This site, on a DUF6504 domain-containing protein from Bacillota, poses a mixed chemical problem: its strands and loops set greasy side chains beside polar and positively charged ones. A binder must cover the grease without leaving buried polar groups unpartnered. All structures and changes in binding here are computed, and none has been checked by experiment.

Target sequence: MMFEEIKEPVTVVAVFSRSKVAPRLFTWRQRNYSISRVTASWSDYEGEARRLFFSVVTDGANLYELCFHTRSLQWNLLRIYHD

Starting minibinder, the first lead: MKLKIIDFEFDIKDILYERDYEVRNPDSDEEAYVELIAFWFEGGIILAALPIKDKDDPEPVAVLISTEGKKISEEEIDERFDIVLEVIKEELKQ

A model of the two together, with the target as the first chain:
């Protein structure tokens, strides 16, 4: 699987419920991407700040890797995996 | 006012923009009301939808977080509210 490293801030609409985060849509370079499925999620720590990672698919073949920084409440698009 | 996102609790001092909104569940006759709040936090704008009828449990239903450092207009905030409302409508189908 080939990937492109992006590392850009993005705007994300996510549902928050009881410490759970489910991203539903992201906006990248002025285009809206509806998230059809979260295929994987994981987290790590950068110091004491937790980061949440989500692998998501939209209506295309690409897989997008999103990162949520819980201290700053910022989202980044890290990578796009091309099929 | 205090807003809880995940395990973090935030003390909101300045609300830039807020609206109350009626959200109808398309699968029932039940109406739901949410408070849409926009505020500035650490270089970004956060839009949060809070359920009004559950005022003792102020966890947001949906949160839109704008990119760091961008100043967005009231018109752009309204457009983002429309997106948040569509997400909320889908969640209420649950």
């Amino acid at each position: 699987m080939m990937f492109e490293e992006i590392k850009e801030p993005v705007t994300v609409v996510a549902v928050f419920s009881r410490s759970k985060v489910a991203p539903r849509l992201f906006t990248w370079r002025q285009r809206n991407y509806s998230i059809s499925r979260v295929t994987a999620s994981w987290s790590d720590y950068e110091g004491e700040a937790r980061r949440l990672f989500f692998s998501v698919v939209t209506d295309g073949a690409n897989l997008y890797e999103l990162c949520f920084h819980t201290r700053s409440l910022q989202w980044n698009l890290l990578r796009i995996y091309h099929d | 006012m205090k807003l809880k996102i995940i395990d973090f609790e935030f003390d909101i001092k300045d609300i830039l923009y807020e609206r109350d909104y009626e959200v109808r569940n398309p699968d029932s006759d039940e109406e739901a009301y949410v408070e849409l709040i926009a505020f500035w936090f650490e270089g970004g704008i956060i839009l949060a939808a809070l359920p009004i009828k559950d005022k003792d449990d102020p966890e947001p239903v949906a949160v839109l977080i704008s990119t760091e450092g961008k100043k967005i207009s009231e018109e752009e905030i309204d457009e983002r509210f429309d997106i948040v409302l569509e997400v909320i409508k889908e969640e209420l189908k649950q």

Edits are always to the binder, and target residues are labelled as such. Each variant is built on the current lead and compared with it.

## Variant 1

Q: What does D7S+F8S do?

A: It ranks about the same, so the lead stands. Loop residue D7 grazes target R50, and strand residue F8 rests on target T70. Neither serine keeps a steady contact, suggesting these contacts matter little at this stage.

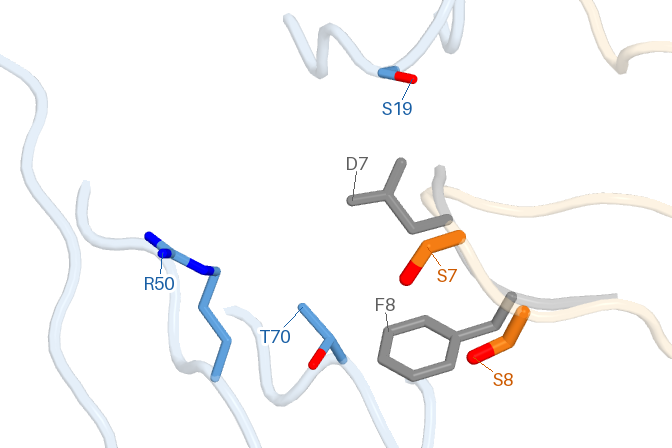
D7S+F8S near target R50 and T70, with old side chains gray, new ones orange and target residues blue. Throughout, dashed lines are the polar contacts of just the one model drawn; only those that persist from model to model count as bonds in the text.

## Variant 2

Q: How does N25I+E59D+I83M fare?

A: Predicted binding is stronger, and this becomes the current lead. The shorter loop aspartate keeps E59's packing on target R18 and adds a hydrogen bond to its backbone, a plausible but unisolated cause. Helix residue 83 still meets target L25, while position 25 of the binder makes no steady contact.

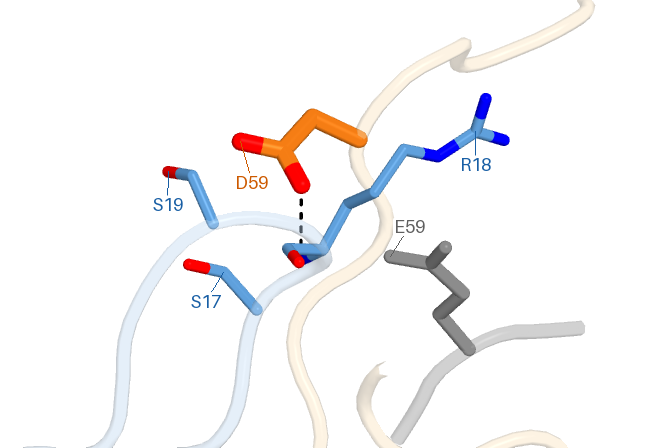
E59D beside target S17, R18 and S19.

## Variant 3

Q: What follows from P60G+M83I?

A: The ranking holds level, and neither edit is kept. Glycine, like proline, only skims target F16, S17 and R18. Isoleucine gives up target L25 for a brush with target V13, so methionine alone is unlikely to explain the previous gain.

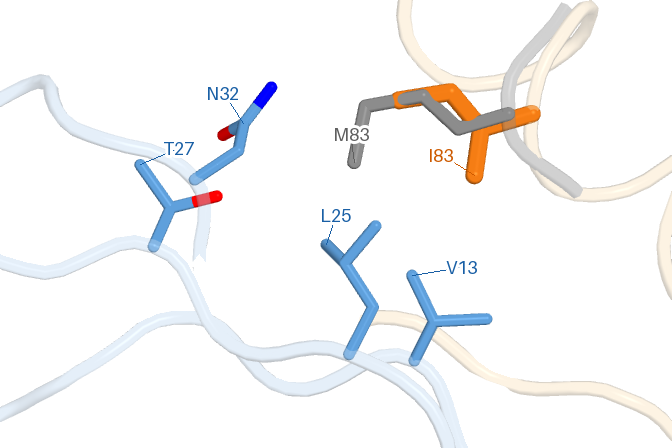
M83I with target V13, L25 and T27.

## Variant 4

Q: What about I6E+P60K+V87Q?

A: It ranks lower and is dropped. No reliable pose emerges, so the new contacts are unknown. I6 had covered target F16 and V21, and V87 target V13; polar replacements may suit those greasy surfaces poorly. Lysine at 60 could also repel target R18.

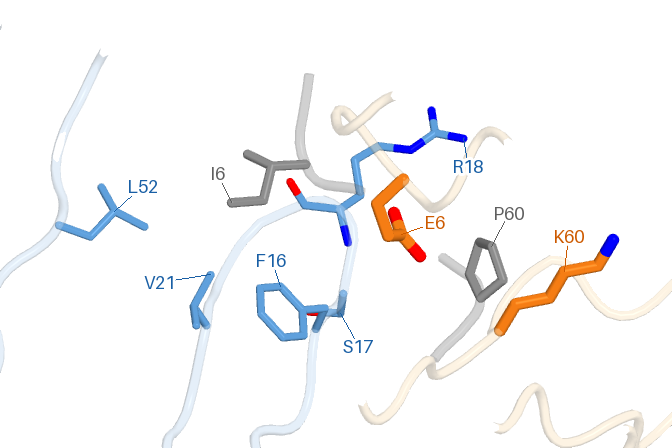
I6E+P60K laid onto the earlier pose, near target F16, R18 and V21.

## Variant 5

Q: How does P58Q+E91W compare?

A: Predicted binding is essentially unchanged, and the lead stays. Helix residue 91 trades its salt bridge with target R24 for packing on target S17, while still touching target V15. Position 58 loses its backbone hydrogen bond to target R18. Gains and losses may cancel.

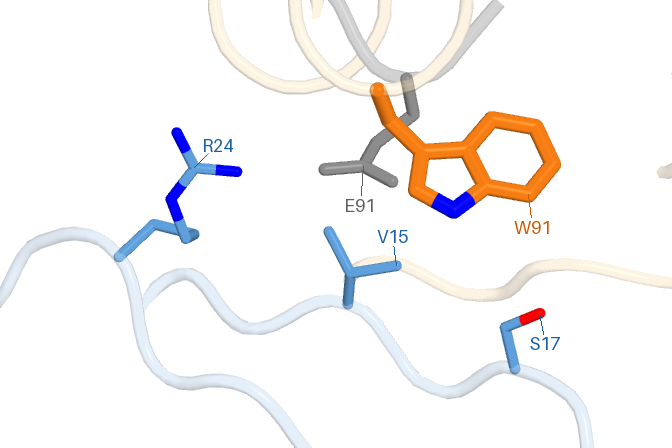
E91W with target V15, S17 and R24.

## Variant 6

Q: What does R19K+E91Q do?

A: It ranks higher and takes the lead. Q91 stays on target V15 and replaces the salt bridge to target R24 with a hydrogen bond, while M83 gains target V13. A neutral amide may be cheaper to bury beside valine, although the edit at 19, which has no steady contact, could contribute.

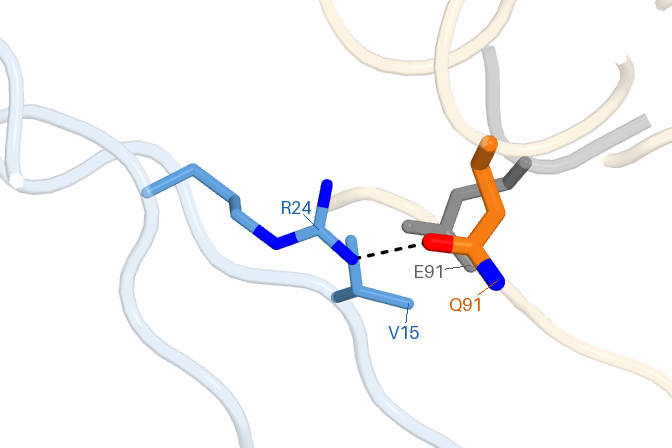
E91Q beside target V15 and R24.

## Variant 7

Q: Where does K4D+A62M land?

A: It ranks lower and is set aside. D4 removes a positive charge near target R18 but finds no partner. M62 packs on target F16, yet the backbone hydrogen bond that A62 made with it disappears. The longer side chain may disturb strand pairing.

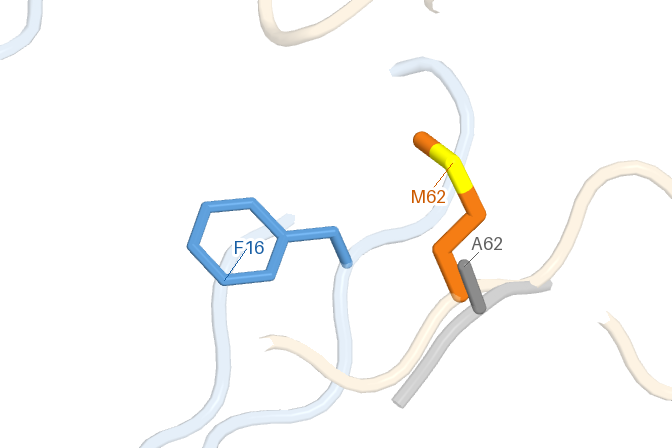
A62M beside target F16.

## Variant 8

Q: What comes of K4R+I65E?

A: The rank barely moves, so neither edit is retained. R4 packs on target R18 and hydrogen-bonds to its backbone. E65 swaps packing on target T11 and V13 for a hydrogen bond to that threonine. The pose shifts, gaining contacts around target F16 but losing some at target S72 and L73, perhaps an even trade.

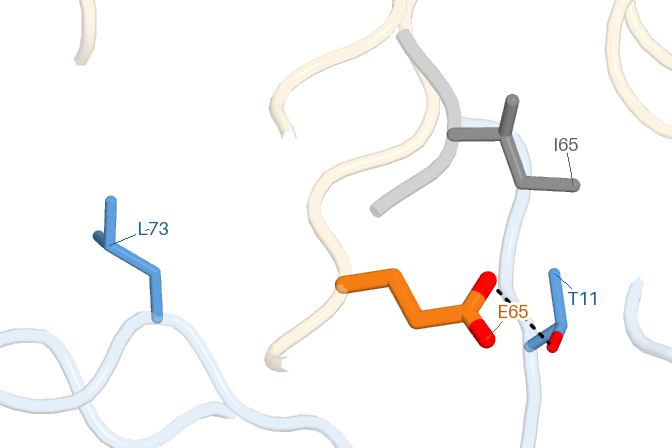
I65E with target T11 and L73, the old binder laid onto the new pose.

## Variant 9

Q: How does I5S+F10P perform?

A: Predicted binding is weaker, and the lead is unchanged. I5 had covered target F16, and F10 target L73. Serine merely grazes target R18, proline makes no steady contact, and the pose moves. Lost hydrophobic cover is a likely cause, and proline, lacking a backbone NH, may also distort its strand.

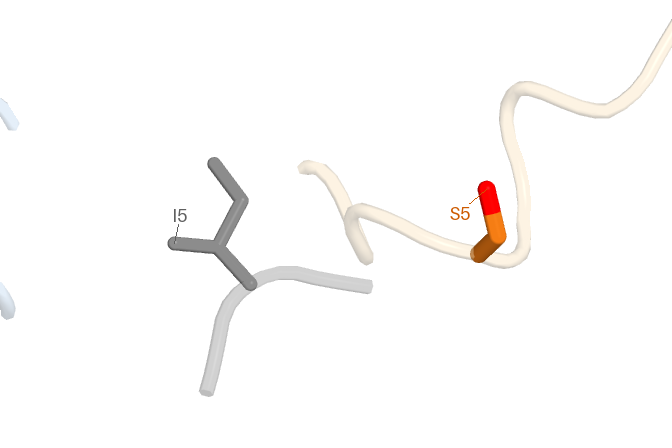
I5S, with the old binder laid onto the new pose and no target residue close enough to draw.

## Variant 10

Q: What happens with E68T+V84A?

A: This variant ranks higher and becomes the current lead. Loop residue T68 keeps the packing on target P9 and V10 but loses glutamate's hydrogen bond to target T11. A84 withdraws from target V13, as do M83 and V87, while R80 reaches target T27. With mostly losses, the contacts do not explain the gain.

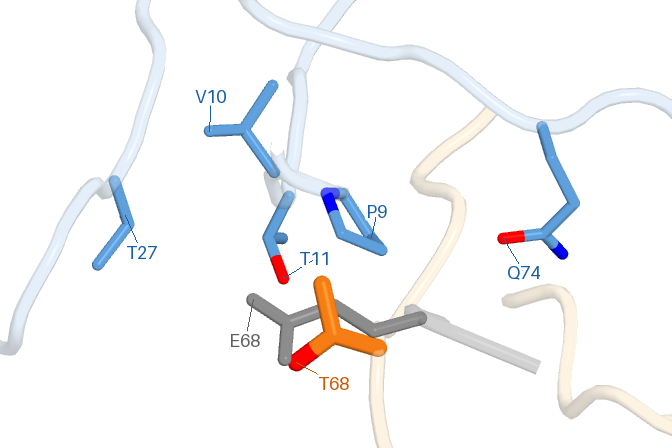
E68T near target P9, V10 and T11.

## Variant 11

Q: What is the effect of I6L+F10Y?

A: Stronger binding is predicted, and both edits carry forward. Y10 keeps target L73, adds packing on target T70 and hydrogen-bonds to that threonine's backbone. L6 lies against target F16, S19 and V21, giving up backbone bonds to target S17 and R18. Tyrosine's hydroxyl offers an attractive explanation, but either edit could be responsible.

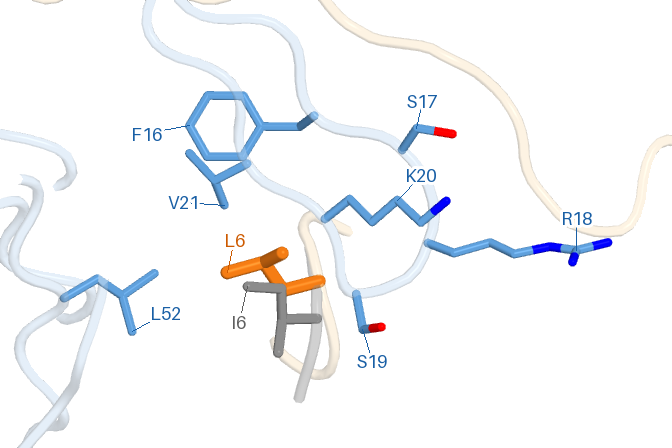
I6L among target F16, S19 and V21.

## Variant 12

Q: How does E35R+V61L fare?

A: It ranks higher, making it the current lead. Strand residue 35 has no steady target contact before or after, and L61, like valine, only skims target V15 and F16. The contacts leave this result unexplained.

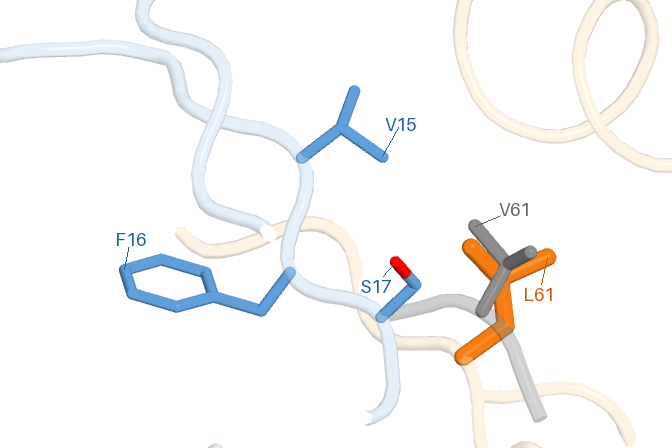
V61L near target V15, F16 and S17.

## Variant 13

Q: What does Y10W+I65M do?

A: Predicted binding is far weaker, so it is discarded. W10 retains target L73 and the hydrogen bond to target T70, but no longer packs on that threonine. M65 still meets target V13. A bulkier ring or more flexible chain may fit poorly, though these modest contact changes hardly account for the drop.

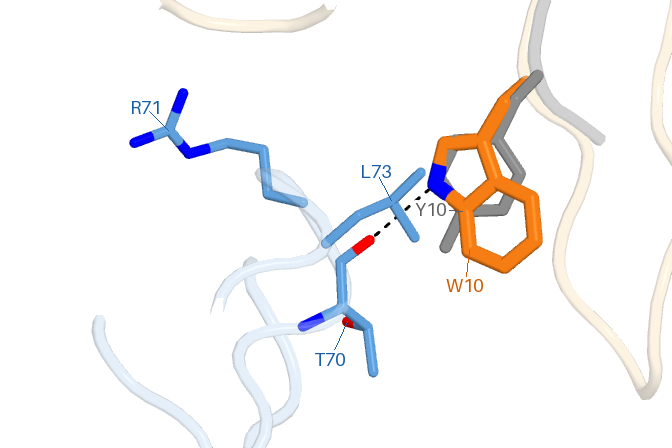
Y10W with target T70, R71 and L73.

## Variant 14

Q: What about G43H+P58W+D59Q?

A: It ranks far lower and is not kept. Positions 58 and 59 both lose their hydrogen bonds with target R18, and P60 stops packing there; H43 only brushes target Q74. Since P58Q was tolerated in variant 5, the wider loss of this loop's grip seems a likelier cause than losing proline alone.

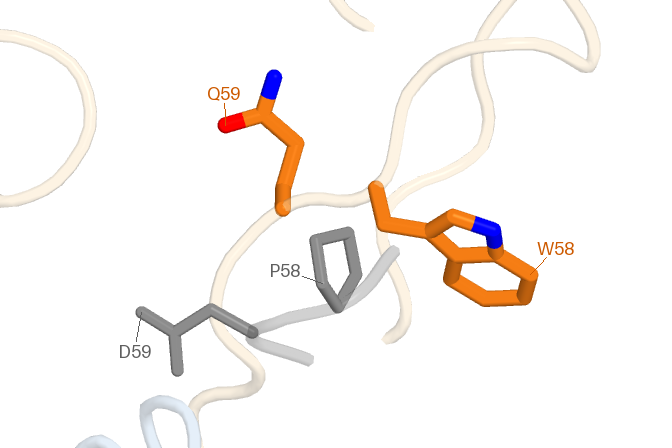
P58W+D59Q, with the old binder laid onto the new pose and no target residue close enough to draw.

## Variant 15

Q: How does I46F+K89D compare?

A: Weaker binding is predicted, and the lead stands. The larger strand residue F46 reaches target Q74 as well as target L73, but S66 loses its hydrogen bond to that leucine's backbone and P60 leaves target R18. Helix position 89 has no steady contact either way. The ring may crowd the interface.

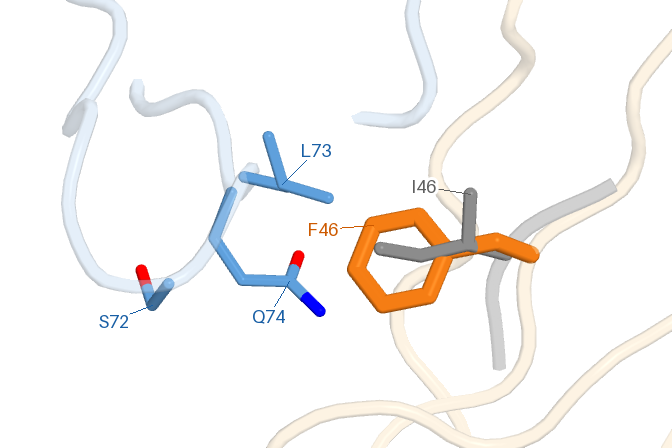
I46F beside target S72, L73 and Q74.

## Variant 16

Q: What comes of I46F+A62V?

A: It ranks lower and is dropped. F46 again spans target L73 and Q74, and P60 again loses target R18. V62 preserves the backbone bond with target F16. Suspicion falls on I46F, which this variant shares with the previous one.

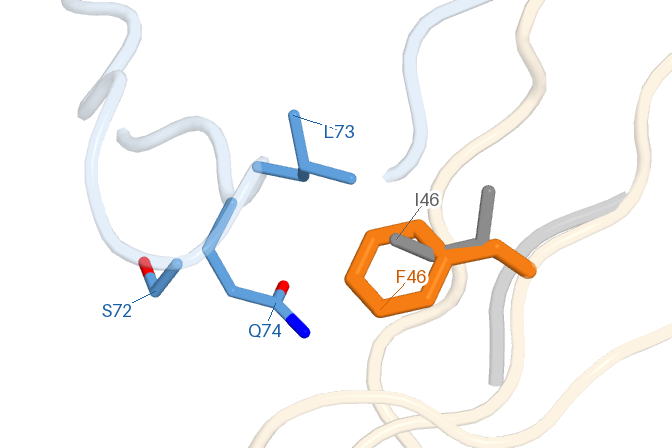
I46F in this variant, with target S72, L73 and Q74.

## Variant 17

Q: Where does F8K+I72M land?

A: It ranks lower, leaving the lead in place. F8 packs on target R50 and T70, whereas lysine only grazes target T70 and R71. Loop position 72 makes no steady contact. Serine at 8 was tolerated earlier, so positive charge near the arginines may matter more than the missing ring.

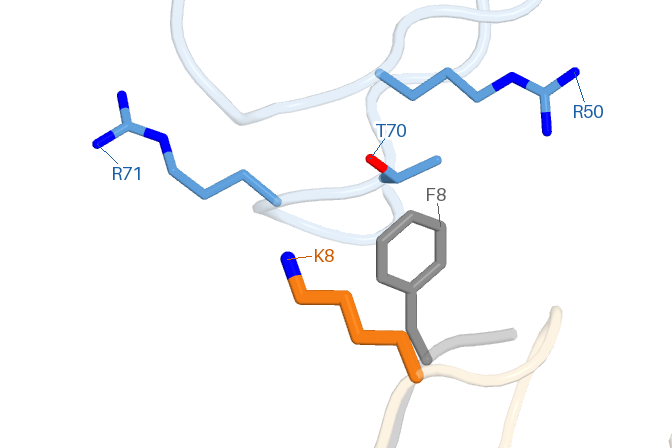
F8K near target R50, T70 and R71.

## Variant 18

Q: What does G44F+A62V do?

A: Predicted binding is about the same, and neither edit is adopted. F44 turns a glancing contact with target Q74 into packing, E42 gains a salt bridge with target R71, and P60 loses target R18. V62 again keeps its backbone bond. Valine appears tolerable here, further implicating I46F in variant 16.

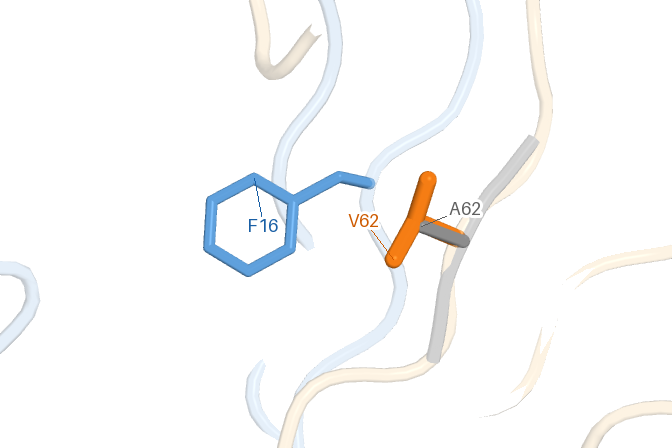
A62V beside target F16.

## What the target wants

The best design is variant 12, which ranks far higher than the start and has a confidently predicted interface. It carries I6L+F10Y+R19K+N25I+E35R+E59D+V61L+E68T+I83M+V84A+E91Q.

Final sequence: MKLKILDFEYDIKDILYEKDYEVRIPDSDEEAYVRLIAFWFEGGIILAALPIKDKDDPDPLAVLISTTGKKISEEEIDERFDMALEVIKEQLKQ

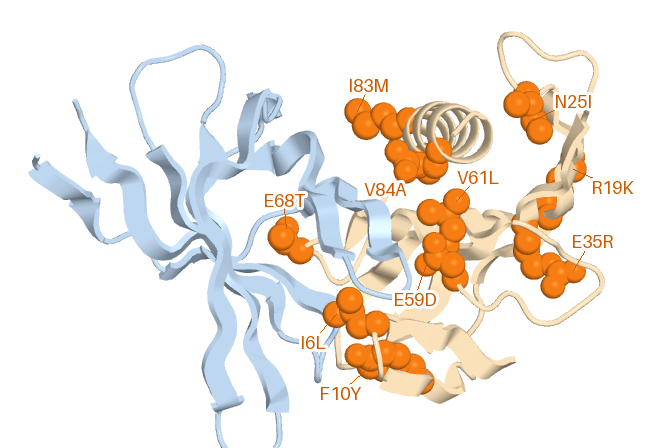
The final complex, with the target pale blue, the binder pale orange and side chains changed from the start as orange spheres.

The predictions favor a paired strand flanked by hydrophobic cover. Binder A62, L64 and S66 make backbone hydrogen bonds with target F16, A14 and V12, and a compact side chain at 62 preserves that pairing. Greasy residues at 5, 6, 64 and 65 cover target F16, V21 and V13. Around target L73, the preferred set is F41, aliphatic I46 and Y10, which also hydrogen-bonds to target T70.

At the edges, the predictions favor P58, D59 and P60 holding target R18, threonine at 68 against target P9 and V10, and neutral glutamine at 91 beside target V15.

They argue against stripping hydrophobic side chains from 5 and 6, lysine at 8, proline or tryptophan at 10, phenylalanine at 46, methionine at 62, and disrupting the loop on target R18. Because edits always came in groups, each of these preferences remains an inference.